# Antibody mutations against a Flavobacteriia DUF493 domain-containing protein

Target (residues unprefixed): MAKKQYNFDKLMELLSKEPWPQVYYFKFIVPADNKLIARVQSLFNSQEANISMRRSSKGKYITISAKEMMLSAESVVERYKKASEIEGIISL

Starting Fv (heavy chain H:, light chain L:, each numbered sequentially): VH: EVQLVQSGAEVKKPGASVKVSCEASGYISIQYVLNWVRQATGQGPEWMGWMAPIGIFTGYAQKFQGRVTLTGDTSISTAYMELSSLRSEDTAVYYCARSDLGGDDDDFFYISLWGRGTLVTVSS VL: DIVMTQSPSILSASVGDRVTITCRASQTIGDDLAWYQQKPAEAPKLLIYKASNLYSGVPSRFSGSGSGTEFTLTISSLQPDDFGIYYCQQGDLLVINFGQGTKVEIK

Here is the predicted structure of the unmutated complex.
């Protein structure tokens, strides 16, 4: 069974070296399943994030891209933590 | 401007492991995918896996699952690829290779920056 | 896995020739295809992405076309700097597959 939990402490360390606030480009890949797509979309407020979706060339997966002004490294880490609860998600 | 600096050539015996490092020089944005690709003499490149950001999220090509481990050291912005149980057919040049994530939604499917490569020779 | 097959394996040409290299995918990949040039003892360099987009700094004599399963890389007038090996690459982030290469050599 592949590990589902990531080292978010290392992610926080890496992100803390970046200047904040900044526009952050989230990219998530899930199987092309309406329930999974809806769960990823729910991670974002459409008034604060520019969301786009693209089906993979083979059609099995969908990439959900969200561009959002993020105020802190902590807020980005929290977004990845919530995303990690979604089964089959690939976070980039 | 940005360069991917890889560790030097290695000579290994069958059964050993090798660990190749890759360090980004210049400005580092964490919004990229780092790929690992190898190429044996006279052969096409062979993708081994990806990591994004350095060592946090990883994926492996099925052929290498169980033998390759991708890790990172965030304190020095360095990524590592370790290949275990080496065989003579693992003799190849190993590349780290960057795909950017910032911008339009198609950019992460191609590799815009390659390291110079690390020759790993496996011989008895 | 998607198999990427290039033709020809070796192409002999003279400076000034128009050169065309073909890449075929074993199943449809839309336009998710990139082309690379590799010179001896060097890493590959990106030429074309998304089948037809010229990467920054690449000379305009290079062009790409195709979609679905068949793609071409064209060099309109071959220059001495263009001899080397060319690879196509299918670009799905979950799986990356390269063609076996096409060597372009001096006639």
């Amino acid at each position: 069974m592949a590990k589902k939990q990531y080292n978010f402490d290392k992610l926080m360390e890496l992100l803390s070296k970046e200047p904040w606030p900044q526009v952050y480009y989230f990219k998530f890949i899930v199987p092309a399943d309406n329930k999974l797509i809806a769960r990823v979309q729910s991670l974002f407020n459409s008034q604060e994030a520019n969301i786009s979706m693209r089906r993979s060339s083979k059609g099995k997966y969908i990439t959900i891209s969200a561009k959002e002004m993020m105020l802190s490294a902590e807020s980005v880490v929290e977004r990845y933590k919530k995303a990690s609860e979604i089964e089959g998600i690939i976070s980039l | 401007e940005v360069q991917l600096v890889q560790s030097g050539a290695e000579v290994k015996k069958p059964g050993a492991s090798v660990k190749v490092s890759c360090e980004a020089s210049g400005y580092i944005s964490i919004q990229y995918v780092l790929n690992w690709v190898r190429q044996a003499t006279g052969q096409g490149p062979e993708w081994m896996g990806w990591m994004a950001p350095i060592g946090i999220f990883t994926g492996y090509a099925q052929k290498f699952q169980g033998r390759v481990t991708l890790t990172g050291d965030t304190s020095i912005s360095t990524a590592y690829m370790e290949l275990s149980s080496l065989r003579s057919e693992d003799t190849a040049v190993y590349y780290c290779a960057r795909s950017d994530l910032g911008g339009d939604d198609d950019d992460f499917f191609y590799i815009s920056l390659w390291g110079r490569g690390t020759l790993v020779t496996v011989s008895s | 896995d998607i198999v990427m097959t290039q033709s020809p394996s070796i192409l002999s040409a003279s400076v000034g020739d128009r050169v065309t290299i073909t890449c075929r995918a074993s199943q449809t990949i839309g336009d998710d295809l990139a082309w690379y040039q590799q010179k001896p003892a060097e890493a590959p360099k990106l030429l074309i992405y998304k089948a037809s987009n010229l990467y920054s700094g690449v000379p305009s004599r290079f062009s790409g076309s195709g979609s679905g399963t068949e793609f071409t890389l064209t060099i309109s007038s071959l220059q001495p700097d263009d001899f080397g090996i060319y690879y196509c690459q299918q670009g799905d982030l979950l799986v990356i597959n390269f063609g076996q290469g096409t060597k372009v050599e001096i006639k």

All structures and binding outcomes here were computed, and none was checked by experiment.

## H:I30A

H:I30, in CDR-H1, rested against the target's helical residues L14 and L15. With alanine there, predicted binding was unchanged, and the starting design remained the incumbent. H:A30 still reached L14, and its backbone hydrogen-bonded to E18, perhaps offsetting the lost L15 contact.

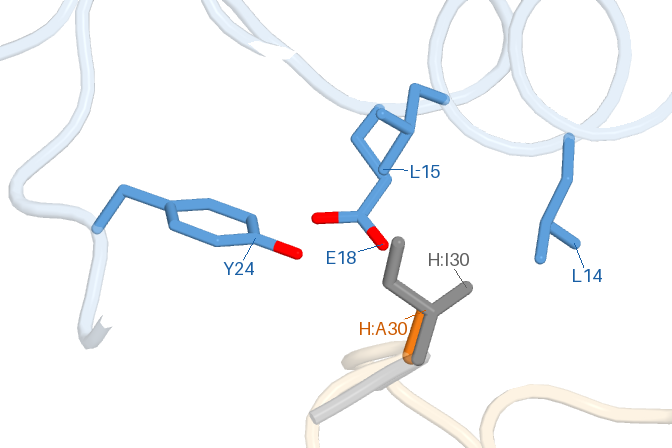
H:I30A near L14, L15 and E18, with the old side chain gray, the new one orange and target residues blue. In every panel, a dashed line is a polar contact in that particular model; the description keeps to bonds found in a majority of the models.

## H:I30N + L:I29L

This mutant exchanged the same helix-facing isoleucine for asparagine and altered L:I29, which grazed S57 from CDR-L1. The modelled interface deteriorated. The antibody moved, H:N30 left the leucines to hydrogen-bond with the Y25 backbone, and H:Q31 lost its own bond there. L:L29 made no lasting contact. An amide probably suited the greasy helix poorly, though neither mutation was tested alone.

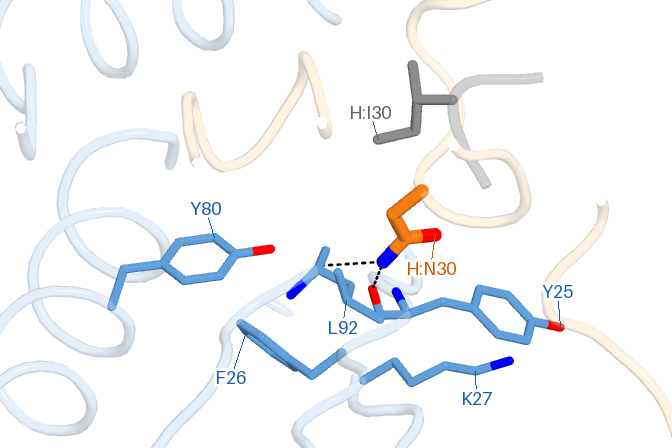
H:I30N near Y25, F26 and K27, with the old binder superimposed on the new pose.

## H:F57Y

In CDR-H2, H:F57 lay against Y6, Y80 and S91. Adding a hydroxyl left predicted affinity about level, so the incumbent stayed. In a shifted pose, H:Y57 lined I89, I90 and S91 and hydrogen-bonded to the I89 backbone, while H:I56 lost K10 and L11. The gains and losses may have cancelled.

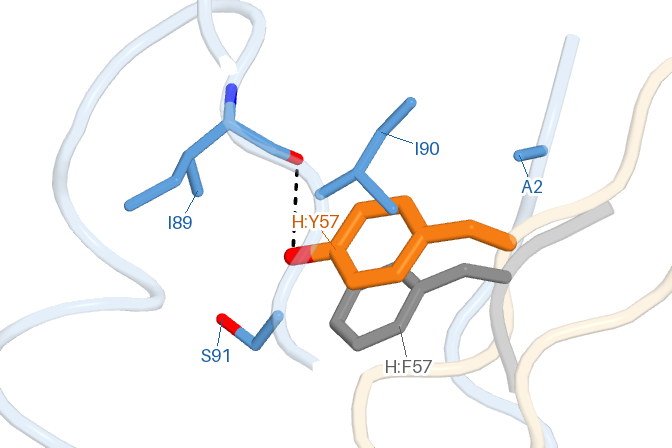
H:F57Y near I89, I90 and S91, with the old binder superimposed on the new pose.

## H:A52M + H:F57W + L:D31L

H:A52 brushed L92, H:F57 met Y6, Y80 and S91, and L:D31 formed a salt bridge with R54. The mutant was predicted to bind more weakly. H:M52 and H:W57 both reached L92, and the tryptophan hydrogen-bonded to the S91 backbone. However, the salt bridge vanished, and the repositioned H:Q31 no longer lay against Y24 and Y25. Either the lost charge or the added bulk could have been responsible.

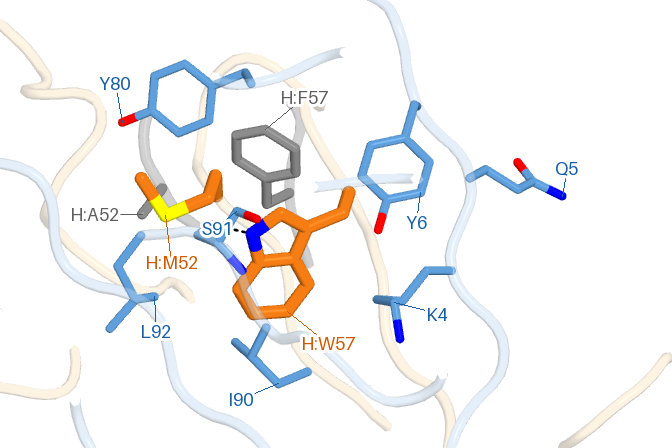
H:F57W and H:A52M near Y6, Y80, I90, S91 and L92.

## H:G103T + H:D107N

Both positions lay in CDR-H3, where H:G103 skimmed Y25 and K27 and H:D107 had no persistent partner. The modelled interaction got stronger, and this mutant became the incumbent. H:T103 settled against Y25, and H:N107 hydrogen-bonded to T63. The pose also changed, bringing H:I54 onto L11 and Y80 while H:I56 left the helix. Engaging the target's strands through previously idle positions plausibly helped, but the credit belonged to the pair.

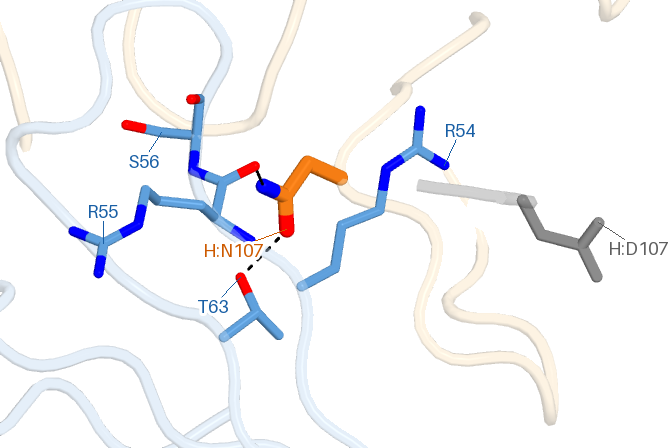
H:D107N near R54, S56 and T63, with the old binder superimposed on the new pose.

## H:Q31I + H:L101V + H:D106Q

H:Q31 touched Y24 and hydrogen-bonded to the Y25 backbone. In CDR-H3, H:L101 contacted L92, and H:D106 paired with R54. Predicted affinity fell. H:I31 only grazed Y24, H:V101 met K27 and L92, and H:Q106 hydrogen-bonded to R54 and, through its backbone, to K27. Losing polarity at H:31 and charge at H:106 were both plausible costs.

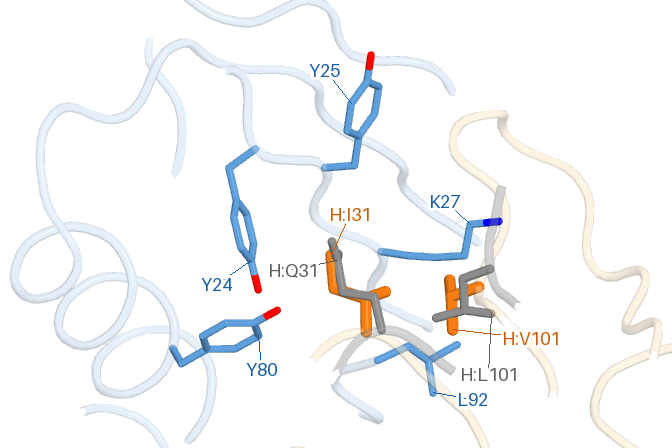
H:Q31I and H:L101V near Y24, Y25, K27 and L92.

## H:I30L + H:T58D

H:I30 now nestled against L11, L14 and L15, while H:T58 in CDR-H2 scarcely reached A2. Predicted binding was reduced. H:L30 kept L14 and L15 but lost L11, and H:D58 gained a salt bridge with K4. Since alanine had earlier been tolerated at H:30, reduced helix contact was not an obvious explanation, and the cause remained unclear.

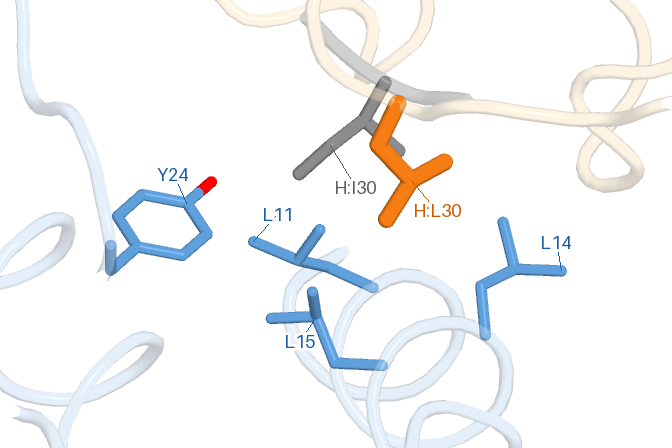
H:I30L near L11, L14, L15 and Y24.

## L:D92S + L:L94Y

In CDR-L3, L:D92 hydrogen-bonded to S57 and L:L94 leaned on Y61. The modelled interaction got weaker. L:S92 had no stable partner, and L:Y94 merely retained Y61. The shorter serine may have been unable to reach the target loop, although the tyrosine could also have contributed.

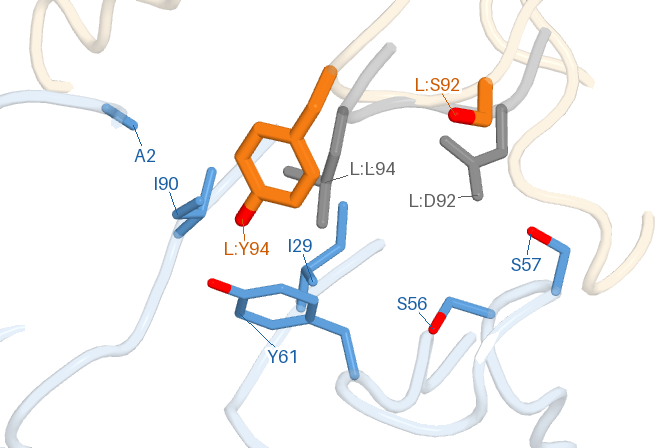
L:L94Y and L:D92S near I29, S57 and Y61.

## H:L101F + H:D104L

H:L101 touched L92, and the H:D104 backbone hydrogen-bonded to K27. The modelled interface held roughly steady, leaving the incumbent in place. H:F101 contacted K27 and L92, while H:L104 spread across N50, S65, A66 and K67, with backbone bonds to S52 and S65. The accompanying movement pulled H:I54 off L11 and Y80, so the mutant apparently traded one patch for another.

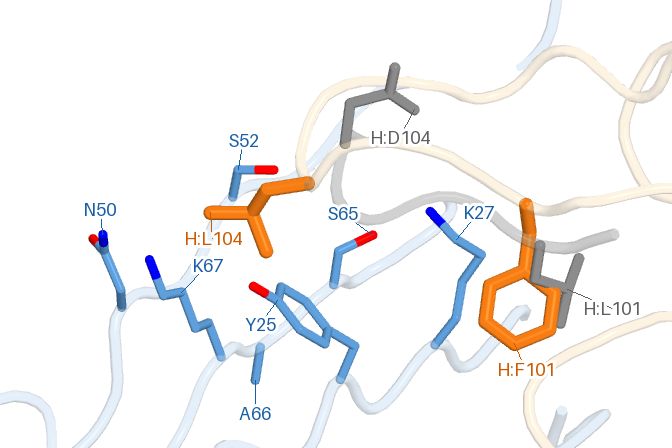
H:D104L and H:L101F near K27, N50, S52, S65 and K67.

## H:D105V

H:D105 sat beside S52 on a target strand. Valine made no appreciable difference to predicted affinity and was not retained. It extended along S52, M53 and R54, suggesting that the charge was dispensable here and that extra nonpolar contact offered little.

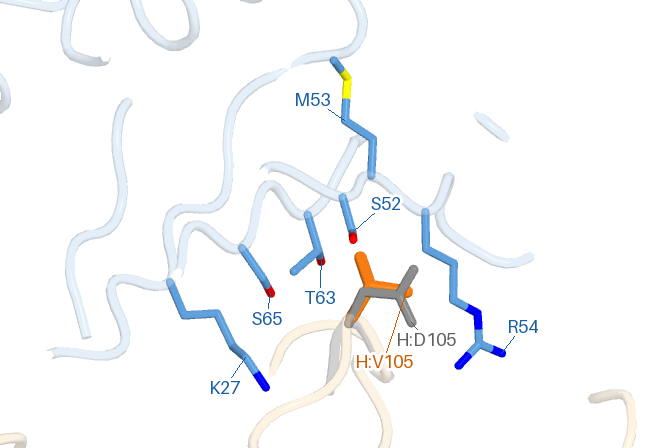
H:D105V near S52, M53 and R54.

## H:Q31W

Tryptophan replaced the glutamine that touched Y24 and bonded to the Y25 backbone. This mutant was predicted to bind more weakly. H:W31 lay against both tyrosines but made no hydrogen bond, and a change in pose separated H:I30 from L11 and H:I54 from Y80. Together with the isoleucine mutant, this suggested that aromatic or greasy contact could not substitute for a polar interaction here.

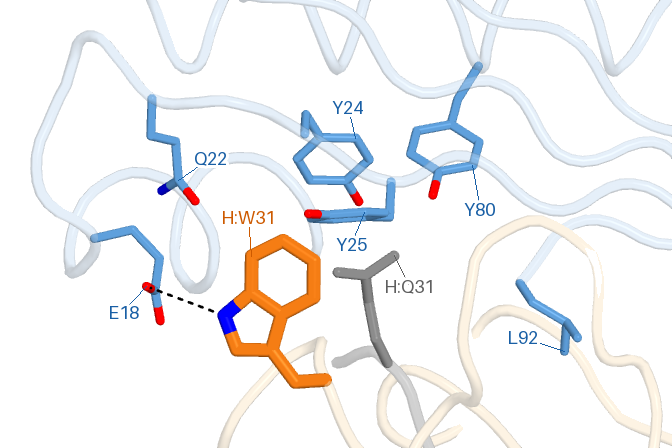
H:Q31W near E18, Q22, Y24 and Y25.

## H:F57L + L:L93W

In the incumbent, H:F57 spanned K4, Y6, I89, I90 and S91, while L:L93 in CDR-L3 touched I29. Predicted affinity dropped. H:L57 retained only I90, whereas L:W93 kept I29 and added Y61. Losing the flat ring between the target's termini seemed the likelier cause, but the mutations were not separated.

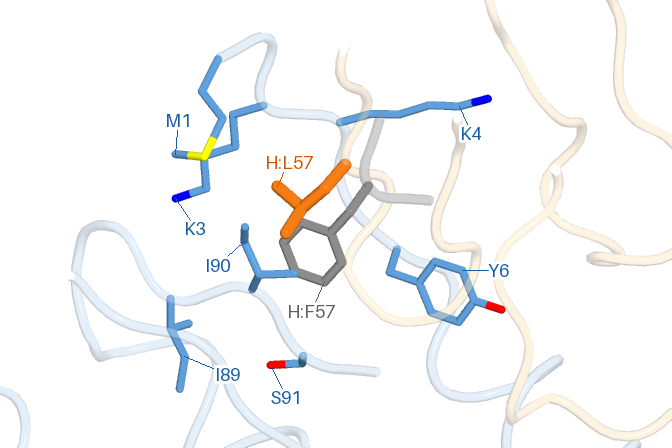
H:F57L near K4, Y6, I89, I90 and S91.

## L:L93N

Here the leucine contacting I29 became a polar asparagine. Predicted binding was essentially unchanged, and the incumbent stood. L:N93 gave up I29 and only brushed S56 and Y61, while H:Q31 regained Y25. The leucine's hydrophobic contact therefore seemed nonessential.

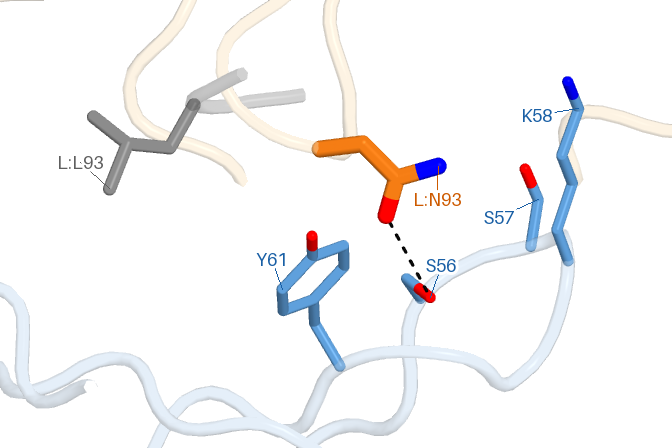
L:L93N near S56, S57 and Y61, with the old binder superimposed on the new pose.

## H:F57H

Histidine replaced the phenyl ring lying among K4, Y6 and the C-terminal stretch from I89 to S91. The mutant was predicted to bind more tightly and became the incumbent. H:H57 stayed against Y6, I90 and S91 while hydrogen-bonding to Y6 and the S91 backbone. Tyrosine and tryptophan had also formed backbone bonds without a net benefit, so the advantage probably lay in combining polarity with a compact ring.

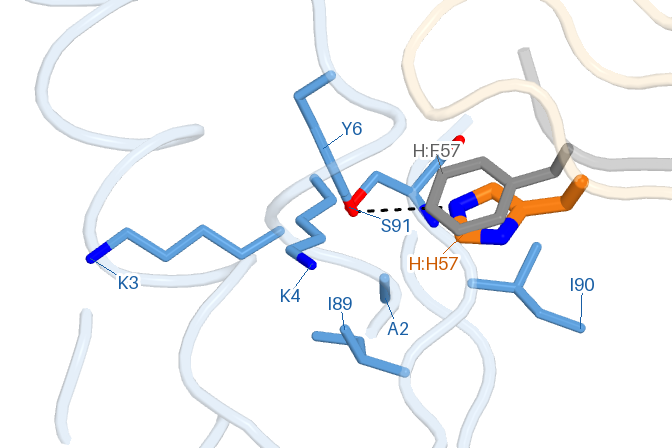
H:F57H near Y6, I89, I90 and S91.

## H:G55F

H:G55, in CDR-H2, passed lightly by Q5, Y6 and S91. With phenylalanine, the modelled interface deteriorated. H:F55 reached F8, L11, Y80 and S91, but its neighbor H:I54 lost Y80 and S91. The ring appeared to compete for an occupied surface, and removing glycine may also have strained the loop.

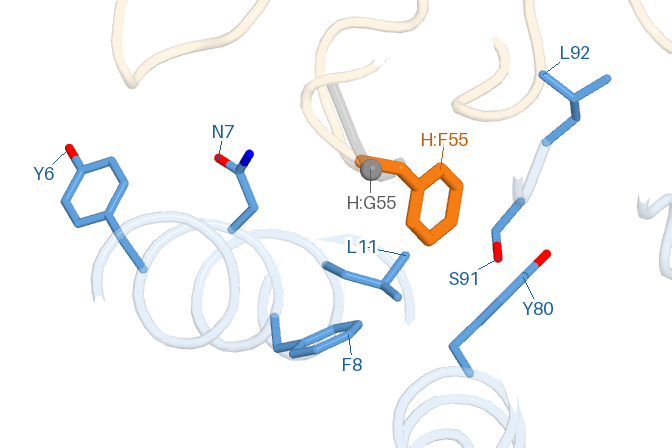
H:G55F near F8, L11, Y80 and S91.

## H:I28T + H:Q31R + H:G102D

H:I28 in CDR-H1 made no sustained contact, H:Q31 touched Y24 and bonded to the backbones of Y25 and L92, and H:G102 in CDR-H3 grazed K27. Predicted affinity rose, making this mutant the incumbent.

H:R31 kept Y24 and exchanged the backbone bonds for a salt bridge with E18 and a hydrogen bond to Q22. H:T28 remained unengaged, and H:D102 only skimmed Y25. Nearby, H:Y27 gained contact with L14 and a bond to its backbone. Arginine's long, charged side chain offered the clearest explanation, though it was never tested alone.

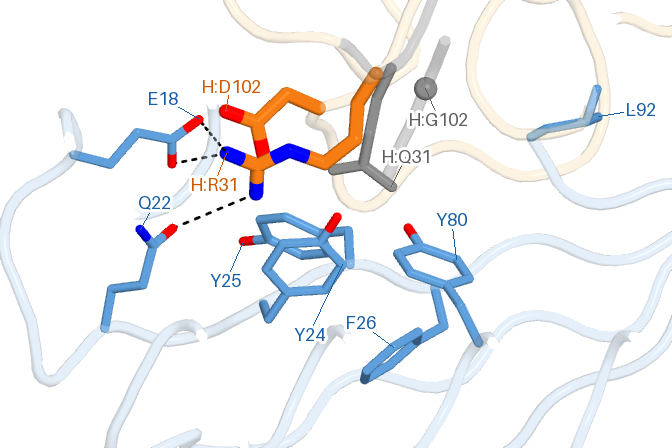
H:Q31R and H:G102D near E18, Q22, Y24 and Y25.

## The resulting design

The best design carried H:I28T + H:Q31R + H:F57H + H:G102D + H:G103T + H:D107N, with the light chain unaltered. Its modelled interface was greatly improved over the start and was predicted with confidence.

Final sequence: VH: EVQLVQSGAEVKKPGASVKVSCEASGYTSIRYVLNWVRQATGQGPEWMGWMAPIGIHTGYAQKFQGRVTLTGDTSISTAYMELSSLRSEDTAVYYCARSDLDTDDDNFFYISLWGRGTLVTVSS VL: DIVMTQSPSILSASVGDRVTITCRASQTIGDDLAWYQQKPAEAPKLLIYKASNLYSGVPSRFSGSGSGTEFTLTISSLQPDDFGIYYCQQGDLLVINFGQGTKVEIK

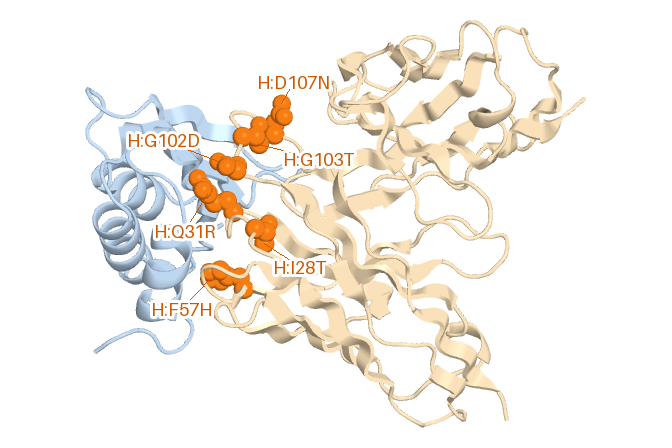
The whole final complex, with the target pale blue, the binder pale orange and side chains that differ from the start as orange spheres.

## What this target wants from a binder

The predictions favored hydrophobic cover for the L11, L14 and L15 helix and the nearby Y80 and L92, supplied by H:Y27, H:I30, H:I54 and H:L101. Beside these, they favored polar groups with specific partners. A compact, hydrogen-bonding ring at H:57, against I90 and S91, was the only single mutation to raise predicted affinity. A long, positive side chain at H:31, reaching E18 and Q22, was supported as part of a combination.

Along the strands, the favored CDR-H3 was polar. H:T103 and H:D105 made backbone bonds to K27, H:D104 paired with K67, H:D106 bonded to S52 and S65, and H:N107 engaged R54. Light-chain aspartates completed the interface, with L:D32 at R54 and L:D92 at S57. H:30, H:105 and L:93 each tolerated a substantial change.

The models argued against tryptophan at H:31 and phenylalanine at H:55 and, less directly, against leucine at H:57 or removing the aspartates that met R54 and S57. Extra hydrophobic contact was best avoided wherever it cost a polar interaction or displaced a well-seated neighbor.